Interviewer: The surface this nanobody covers is a largely helical face of 7,8-dihydroneopterin aldolase, together with its C-terminal tail. The target sequence is: MSDTVLIKDLLIRGIIGIHDWEREKKQDILINVQMEADLQPAGQSDDFNDAVDYRAVAKAIISLVETSEFFLVEKMAEEIAAICLQNPKVDVARVRVEKPGAVRFSRSVGVEVERRRG

The starting binder, our first template, is: QVQLQESGGGLVQAGGSLRLSCAASGRTSSIFSMGWFRQAPGTEREFVAAIIVKVEVTYYADSVKGRFTISIDKAKNTVYLQMNSLKPEDTAVYYCAAYRITRGGGEYQYWGQGTQVTVSS

Backbone model:
């Protein structure tokens, strides 16, 4: 299945990182999510009940990032993927978590993970 | 390492309400989400509702949206399922389940023994 629901460039301020200054101040965290799901039912019915509720997923991600103090982008990405996969319509979650401007001369650094149901 | 105990099932008339409880014990700090599943005789177990513990965001099966509400009391490690406007097709054994992040999959690892809900017409 290759149908995909996107949450693109979700920019949230949160606590992430191992350095003392990162523990004390929020920084920009850029999140991109791709969720594989069968989109044909919603596309045929035009019924919201058949769709992936990407607003609910985004709300959960925002709440997680704003209330958590993860040390590693890897851990944050893992928990975001788990949020996606708790949605019963989602089969695969691909999550990218980036820290814009965290390394001089780079636009961002981060990780991208893919987790699948089963 | 996690034990789940359901309670609150029973017999109720159509249109009525029941509240199920699920108490978690053991190594509960690692639980990412908790949820409810149900199974009627001759059918596969189906998802009903889930709550992500840390952020309390909820998911529902289409068949129960607007009628069922999942909630959590984090201090007691107890999840509730408020079931309103019950229909005969809601008759099933309801199972509490808990999910830990292991390999990034979505399969629940811990299950209660189930509690029977019977809705008479």
């Amino acid at each position: 299945m290759s149908d995909t629901v996107l949450i693109k460039d979700l920019l949230i301020r949160g606590i992430i990182g191992i350095h003392d200054w990162e523990r004390e101040k929020k920084q920009d965290i850029l999140i991109n999510v791709q969720m594989e799901a069968d989109l044909q039912p919603a596309g045929q019915s035009d019924d919201f009940n058949d769709a992936v509720d990407y607003r609910a997923v985004a709300k959960a991600i925002i709440s997680l990032v704003e209330t958590s103090e993860f040390f590693l982008v890897e851990k944050m990405a893992e928990e975001i993927a788990a949020i996606c996969l708790q949605n019963p319509k989602v089969d695969v979650a691909r999550v990218r978590v980036e820290k814009p401007g965290a390394v001089r001369f780079s636009r961002s650094v981060g990780v991208e993970v893919e987790r699948r149901r089963g | 390492q996690v034990q789940l105990q359901e309670s609150g099932g029973g017999l109720v008339q159509a249109g009525g309400s029941l509240r199920l409880s699920c108490a978690a014990s053991g190594r509960t700090s690692s639980i990412f989400s908790m949820g409810w599943f149900r199974q009627a005789p001759g059918t596969e177990r189906e998802f009903v509702a889930a709550i992500i513990v840390k952020v309390e965001v909820t998911y529902y099966a289409d068949s129960v949206k607007g009628r069922f509400t999942i909630s959590i009391d984090k201090a007691k490690n107890t999840v509730y399922l408020q079931m309103n406007s019950l229909k005969p097709e809601d008759t099933a054994v309801y199972y509490c389940a808990a999910y830990r992040i292991t390999r990034g999959g979505g399969e629940y690892q811990y299950w209660g023994q189930g509690t029977q809900v019977t809705v008479s017409s």

Designer: Every structure and outcome here is a computed prediction, with no binding measurements behind it. Numbering runs sequentially along each chain, not by an antibody scheme.

Interviewer: Does tyrosine 59 to aspartate, in CDR2, retain, exceed or fall short of the template's binding?

Designer: It is predicted to fall far short. Tyr59 lies against target Gln86 and Asn87 and hydrogen-bonds to the Ile83 backbone. Aspartate gives no reliable pose, perhaps because a short, charged group cannot cover that surface.

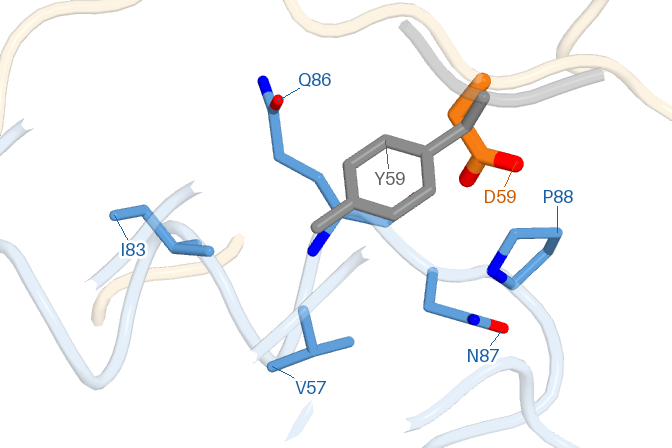
Tyrosine 59 to aspartate near target Ile83, Gln86 and Asn87, with the old side chain gray, the new orange and target residues blue. The close-ups each come from a single predicted structure, whose polar contacts are dashed; the description keeps to bonds found in a majority of the models.

Interviewer: Is tyrosine 108 to threonine, in CDR3, a gain-of-binding edit?

Designer: No, predicted binding drops sharply. Tyr108 both touches and hydrogen-bonds to target Gln86. Threonine probably cannot reach, and the design's placement becomes uncertain.

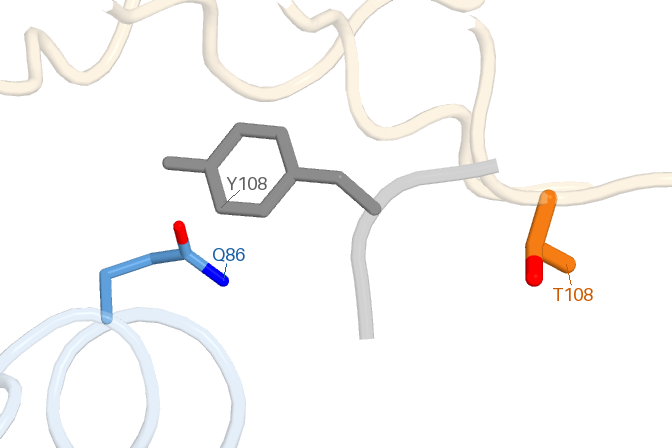
Tyrosine 108 to threonine, overlaid on the template's pose beside target Gln86.

Interviewer: What is the expected effect of phenylalanine 32 to glutamate with valine 55 to alanine?

Designer: Greatly diminished binding, with no dependable pose. In CDR1, Phe32 covers target Glu79, Ala82 and Ile83, while CDR2's Val55 meets target Ser63 and Leu64. Glutamate may repel Glu79, but either edit could be responsible.

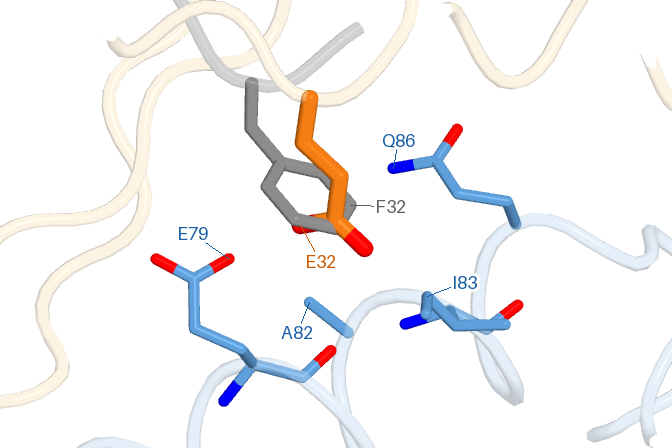
Phenylalanine 32 to glutamate near target Glu79, Ala82 and Ile83.

Interviewer: Should arginine 103 to aspartate, in CDR3, leave binding intact or change it?

Designer: Change it, much for the worse, in the prediction. Arg103 has no consistent target partner, so contacts do not explain why this design lacks a clear pose.

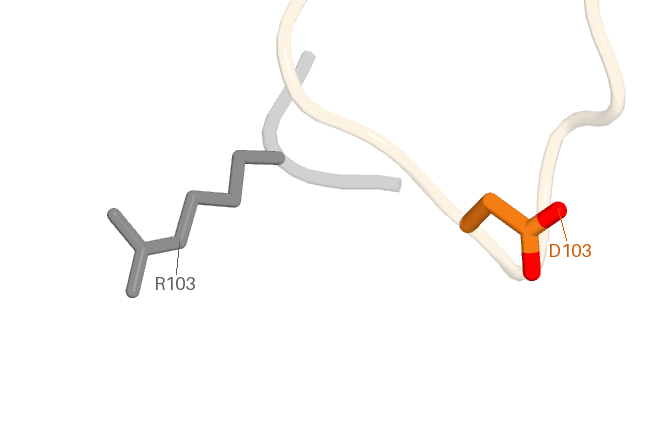
Arginine 103 to aspartate on the template's pose, with no target residue close enough to draw.

Interviewer: Imagine only lysine 54 to threonine, in CDR2. How would affinity compare?

Designer: Predicted affinity is far lower. Lys54 forms a salt bridge with target Glu79. Threonine has no charge to offer, which may be why docking becomes uncertain.

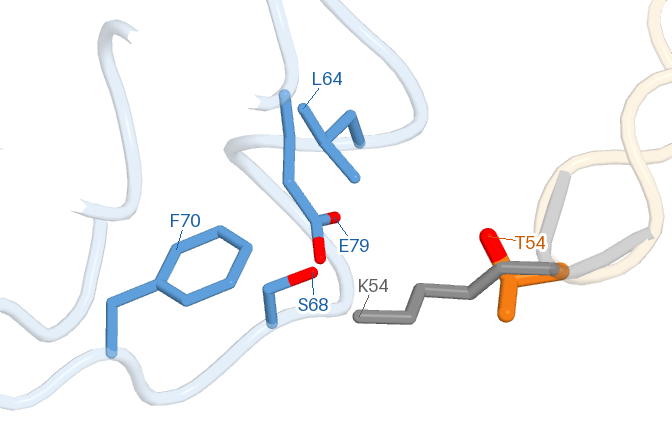
Lysine 54 to threonine on the template's pose, near target Ser68 and Glu79.

Interviewer: Does phenylalanine 32 to valine with isoleucine 101 to leucine match the template?

Designer: It falls far short in modelled binding and finds no settled pose. Phe32 and CDR3's Ile101 both press against target Glu79 and Ala82. The replacements remain hydrophobic, suggesting that size or shape matters at one position or both.

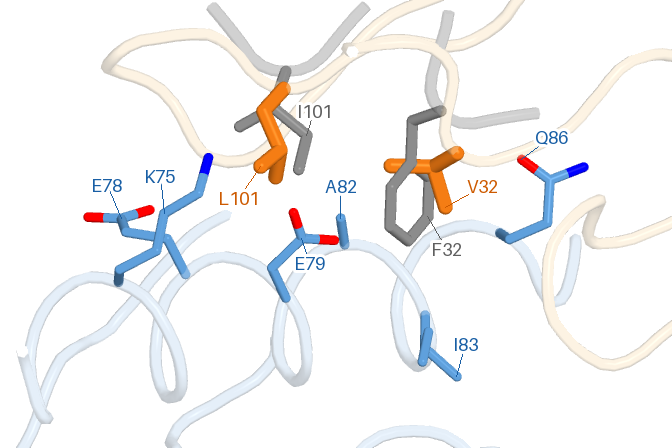
Phenylalanine 32 to valine and isoleucine 101 to leucine near target Glu78, Glu79, Ala82 and Ile83.

Interviewer: Does tyrosine 59 to asparagine with glycine 106 to glutamate gain binding?

Designer: No, the predicted loss is large, and the pose unclear. Asparagine removes the ring beside target Gln86, while glutamate adds bulk and charge where CDR3's Gly106 skims target Leu85, Gln86, Arg117 and Gly118. Either could hurt.

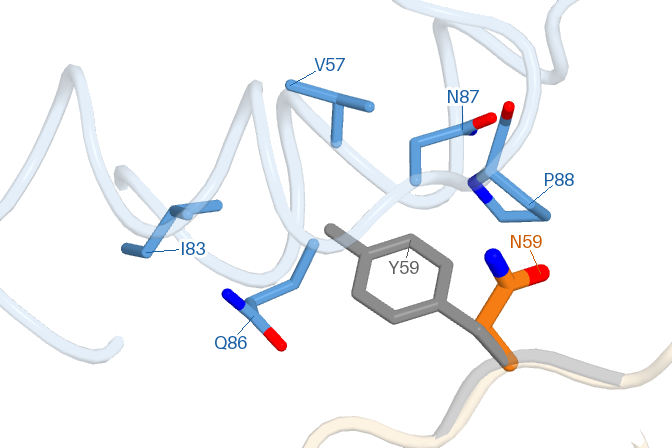
Tyrosine 59 to asparagine on the template's pose, near target Ile83, Gln86 and Asn87.

Interviewer: Briefly, what should isoleucine 52 to glutamine with glycine 104 to glutamine do?

Designer: They are expected to diminish binding severely, leaving no trustworthy pose. CDR2's Ile52 makes a hydrophobic contact with target Ile83, and CDR3's Gly104 grazes target Arg115 and Arg116. Polarity at the first site or crowding at the second could explain it.

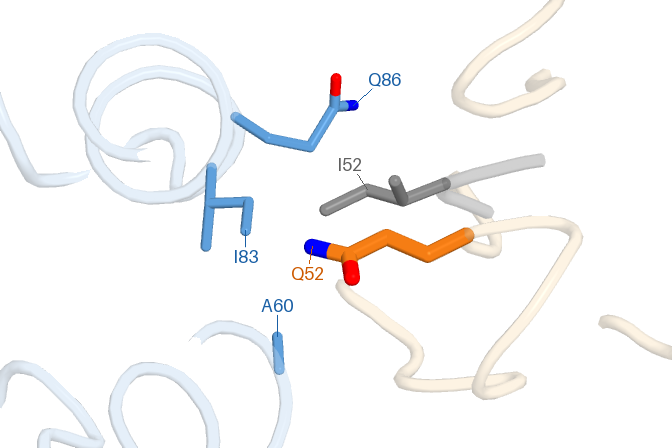
Isoleucine 52 to glutamine near target Ala60, Ile83 and Gln86.

Interviewer: Would tyrosine 99 to arginine, in CDR3, leave binding intact?

Designer: Predicted binding becomes far worse. Tyr99 rests on target Gln86. A flexible, charged chain seems a poor substitute for that ring, and no reliable complex emerges.

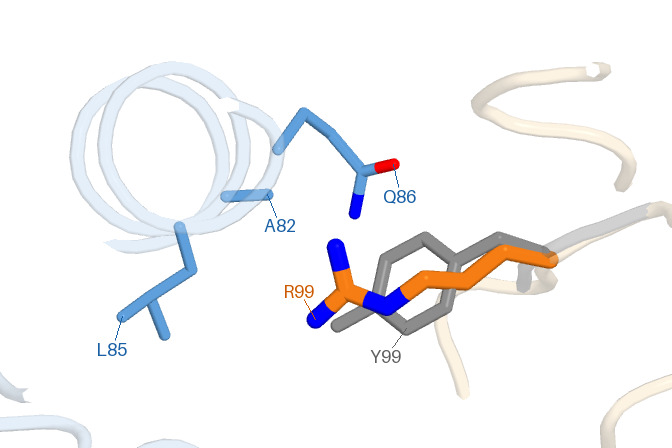
Tyrosine 99 to arginine on the template's pose, near target Ala82, Leu85 and Gln86.

Interviewer: How would affinity compare after isoleucine 101 to leucine with glycine 104 to serine?

Designer: Computed affinity is lower. Ile101 touches target Glu78, Glu79 and Ala82, whereas leucine keeps only Glu79, and Ser104 merely brushes the target's tail. Binder Lys54 gains a hydrogen bond to target Ser68, but binder Tyr108 stops resting on Gln86. Thinner packing may be the cost, though neither edit is isolated.

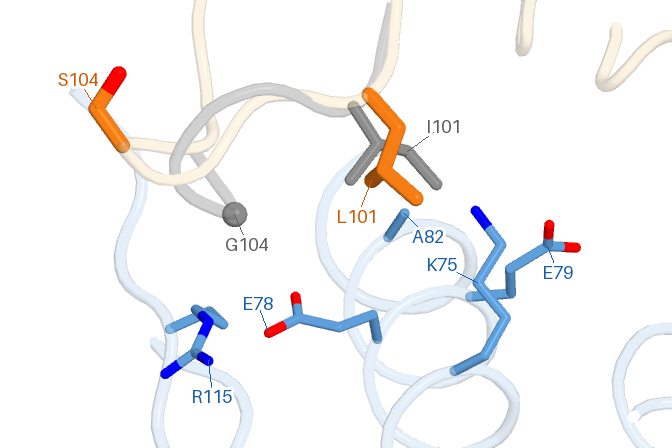
Isoleucine 101 to leucine and glycine 104 to serine near target Glu78, Glu79, Ala82 and Arg115.

Interviewer: Does lysine 54 to leucine retain, exceed or fall short of the template's binding?

Designer: It is predicted to fall far short, without a stable placement. Like threonine, leucine gives up the salt bridge to target Glu79, suggesting that the positive charge matters.

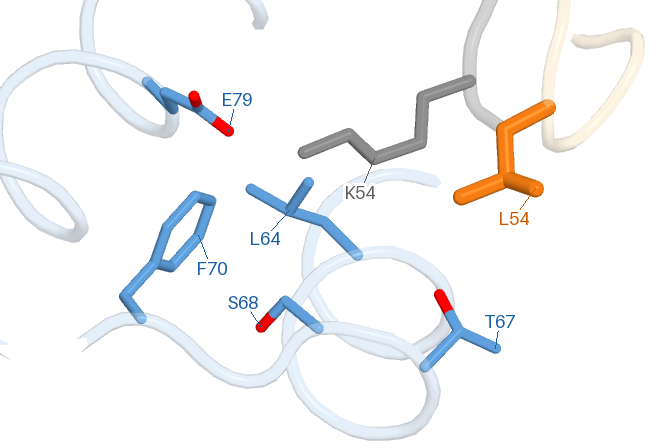
Lysine 54 to leucine near target Leu64, Phe70 and Glu79.

Interviewer: Should tyrosine 99 to phenylalanine count as a gain?

Designer: Yes, a large predicted gain, and this design becomes the template. The ring now contacts target Ala82 and Leu85 as well as Gln86, so losing the hydroxyl plausibly suits this nonpolar patch. Elsewhere, binder Phe37 meets target Pro88 and binder Thr102 hydrogen-bonds to the Gly118 backbone, while binder Tyr59 loses its bond to Ile83.

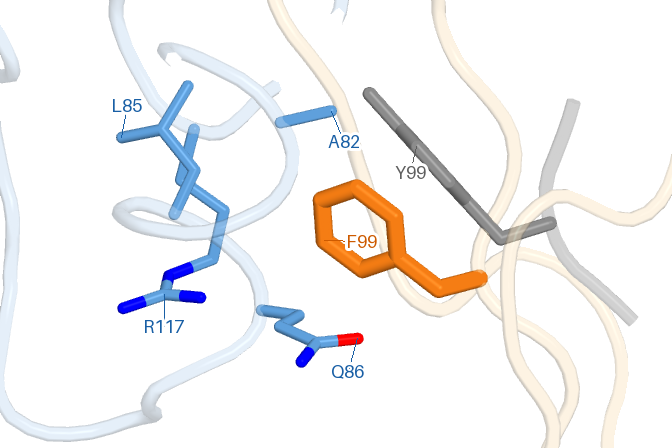
Tyrosine 99 to phenylalanine near target Ala82, Leu85 and Gln86.

Interviewer: What is the expected effect of glutamate 107 to glutamine, in CDR3?

Designer: Much weaker predicted binding. In this template, Glu107 lies against target Arg117 and Gly118 and hydrogen-bonds to the latter's backbone. Glutamine only touches Gly118, and binder Lys65 loses its salt bridge to target Asp53. Negative charge near Arg117 probably helps.

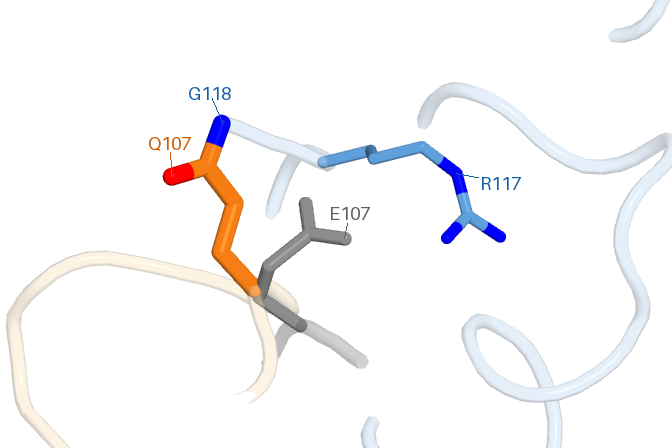
Glutamate 107 to glutamine beside target Arg117 and Gly118.

Interviewer: Would phenylalanine 32 to lysine with phenylalanine 99 to arginine change binding?

Designer: Yes, modelled binding is far worse, with no convincing pose. Together the rings cover target Ala82, Ile83 and Leu85, where burying charges is probably costly, although the two edits' shares cannot be separated.

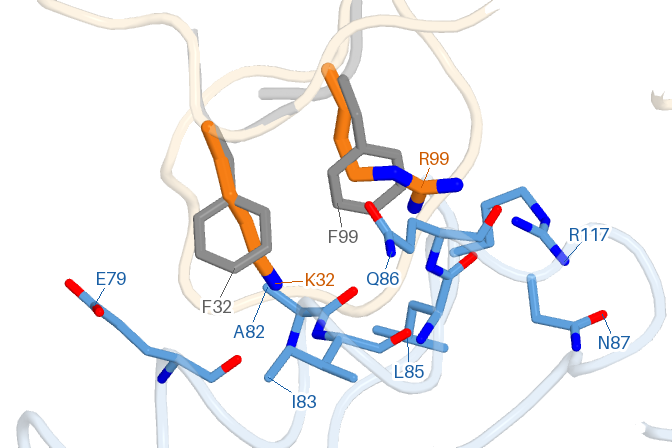
Phenylalanine 32 to lysine and phenylalanine 99 to arginine on the template's pose, near target Ala82, Ile83 and Leu85.

Interviewer: Imagine the template with just tyrosine 59 to phenylalanine. How does affinity compare?

Designer: Predicted affinity is higher, making this the template. Tyr59 has by now shifted onto target Ala56 and Ala60. Phenylalanine keeps both and adds Val57 and Gln86, although binder Ser33 and Glu107 each lose a hydrogen bond. Alongside the aspartate and asparagine designs, this suggests that the ring matters and the hydroxyl is dispensable here.

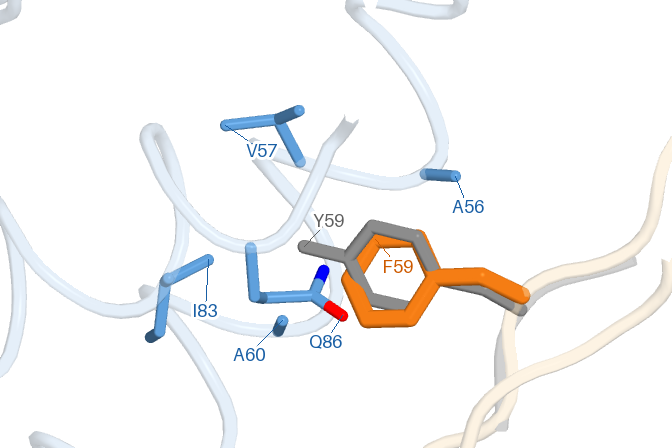
Tyrosine 59 to phenylalanine near target Ala56, Val57, Ala60 and Gln86.

Interviewer: Does valine 57 to phenylalanine with glycine 104 to serine retain, exceed or fall short of that binding?

Designer: It is predicted to exceed it, and both edits join the template. In CDR2, Phe57 keeps valine's contact with target Ala60 and adds Lys59. Ser104 preserves the backbone pairing that glycine now makes with target Arg116, and adds hydrogen bonds to the Arg116 and Gly118 backbones. Neither edit earns sole credit, and the same serine appears in an earlier, poorer design.

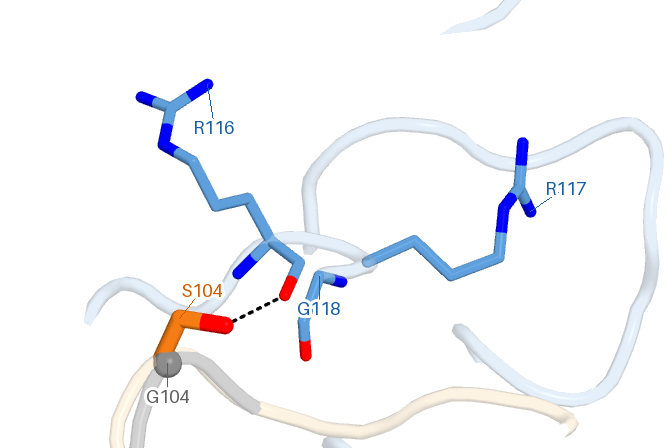
Glycine 104 to serine beside target Arg116, Arg117 and Gly118.

Interviewer: Is glycine 106 to glutamine a gain-of-binding edit?

Designer: No, predicted binding falls steeply. Glutamine keeps glycine's backbone bond to target Gly118 and adds contacts with Glu78, Ala81, Ala82 and Leu85. However, binder Phe37, Ser63 and Thr102 lose interactions with target Pro88, Asn49 and Gly118, respectively. Accommodating the side chain may shift the whole binder.

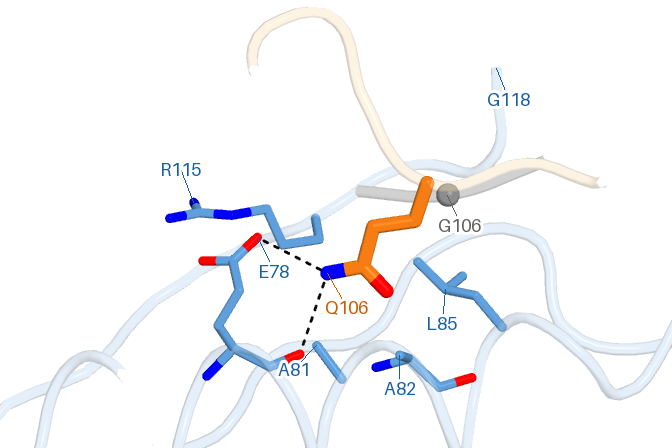
Glycine 106 to glutamine near target Glu78, Ala82, Leu85 and Gly118.

Interviewer: What should valine 55 to threonine do to binding?

Designer: It is expected to have essentially no effect, so the template stays. Both side chains touch target Leu64, and their similar branched shape seems sufficient.

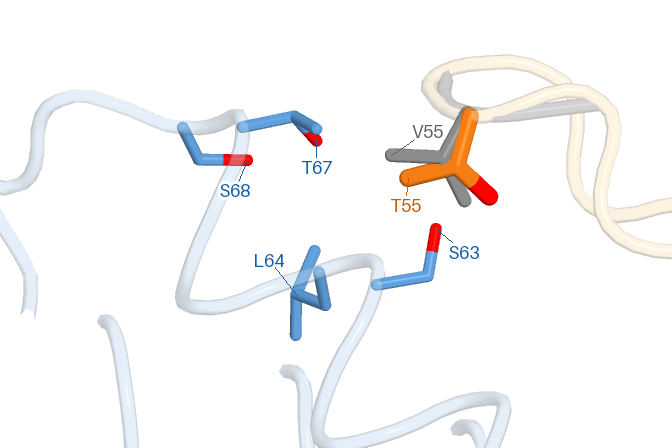
Valine 55 to threonine near target Ser63 and Leu64.

Interviewer: Which design is best overall?

Designer: The one combining tyrosine 99 to phenylalanine, tyrosine 59 to phenylalanine, valine 57 to phenylalanine and glycine 104 to serine. Its interface is confidently modelled, and its predicted binding is far better than the starting binder's. Its sequence is: QVQLQESGGGLVQAGGSLRLSCAASGRTSSIFSMGWFRQAPGTEREFVAAIIVKVEFTFYADSVKGRFTISIDKAKNTVYLQMNSLKPEDTAVYYCAAFRITRSGGEYQYWGQGTQVTVSS

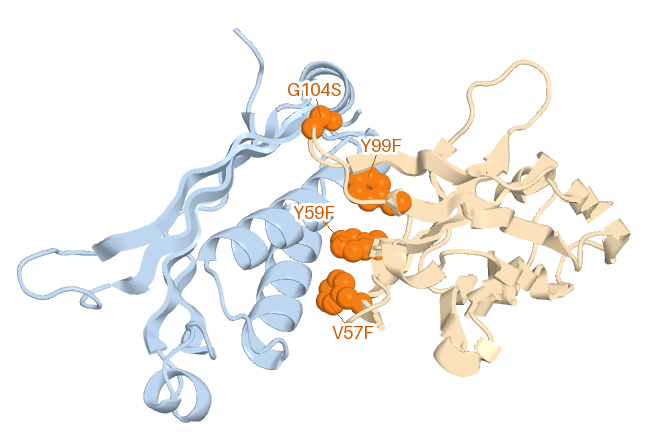
The final complex, with the target pale blue, the binder pale orange and side chains that differ from the start as orange spheres.

Interviewer: What does this target want from a binder?

Designer: The predictions favor nonpolar rings on its helices: binder Phe99 over target Ala82, Leu85 and Gln86, and binder Phe59 over Ala56 and Ala60. They also favor binder Tyr108 against target Gln86, a positive charge at binder position 54 facing Glu79, and binder Glu107 by the tail. Paired edits give less direct support to the binder's hydrophobic Phe32, Ile52, Phe57 and Ile101, and to Ser104 bonding the tail's backbone.

They argue against replacing the rings with charged or small polar groups, adding bulk at binder Gly106, or reversing the charge of binder Arg103. Extra local contacts appear worthwhile only when the wider interface stays well seated.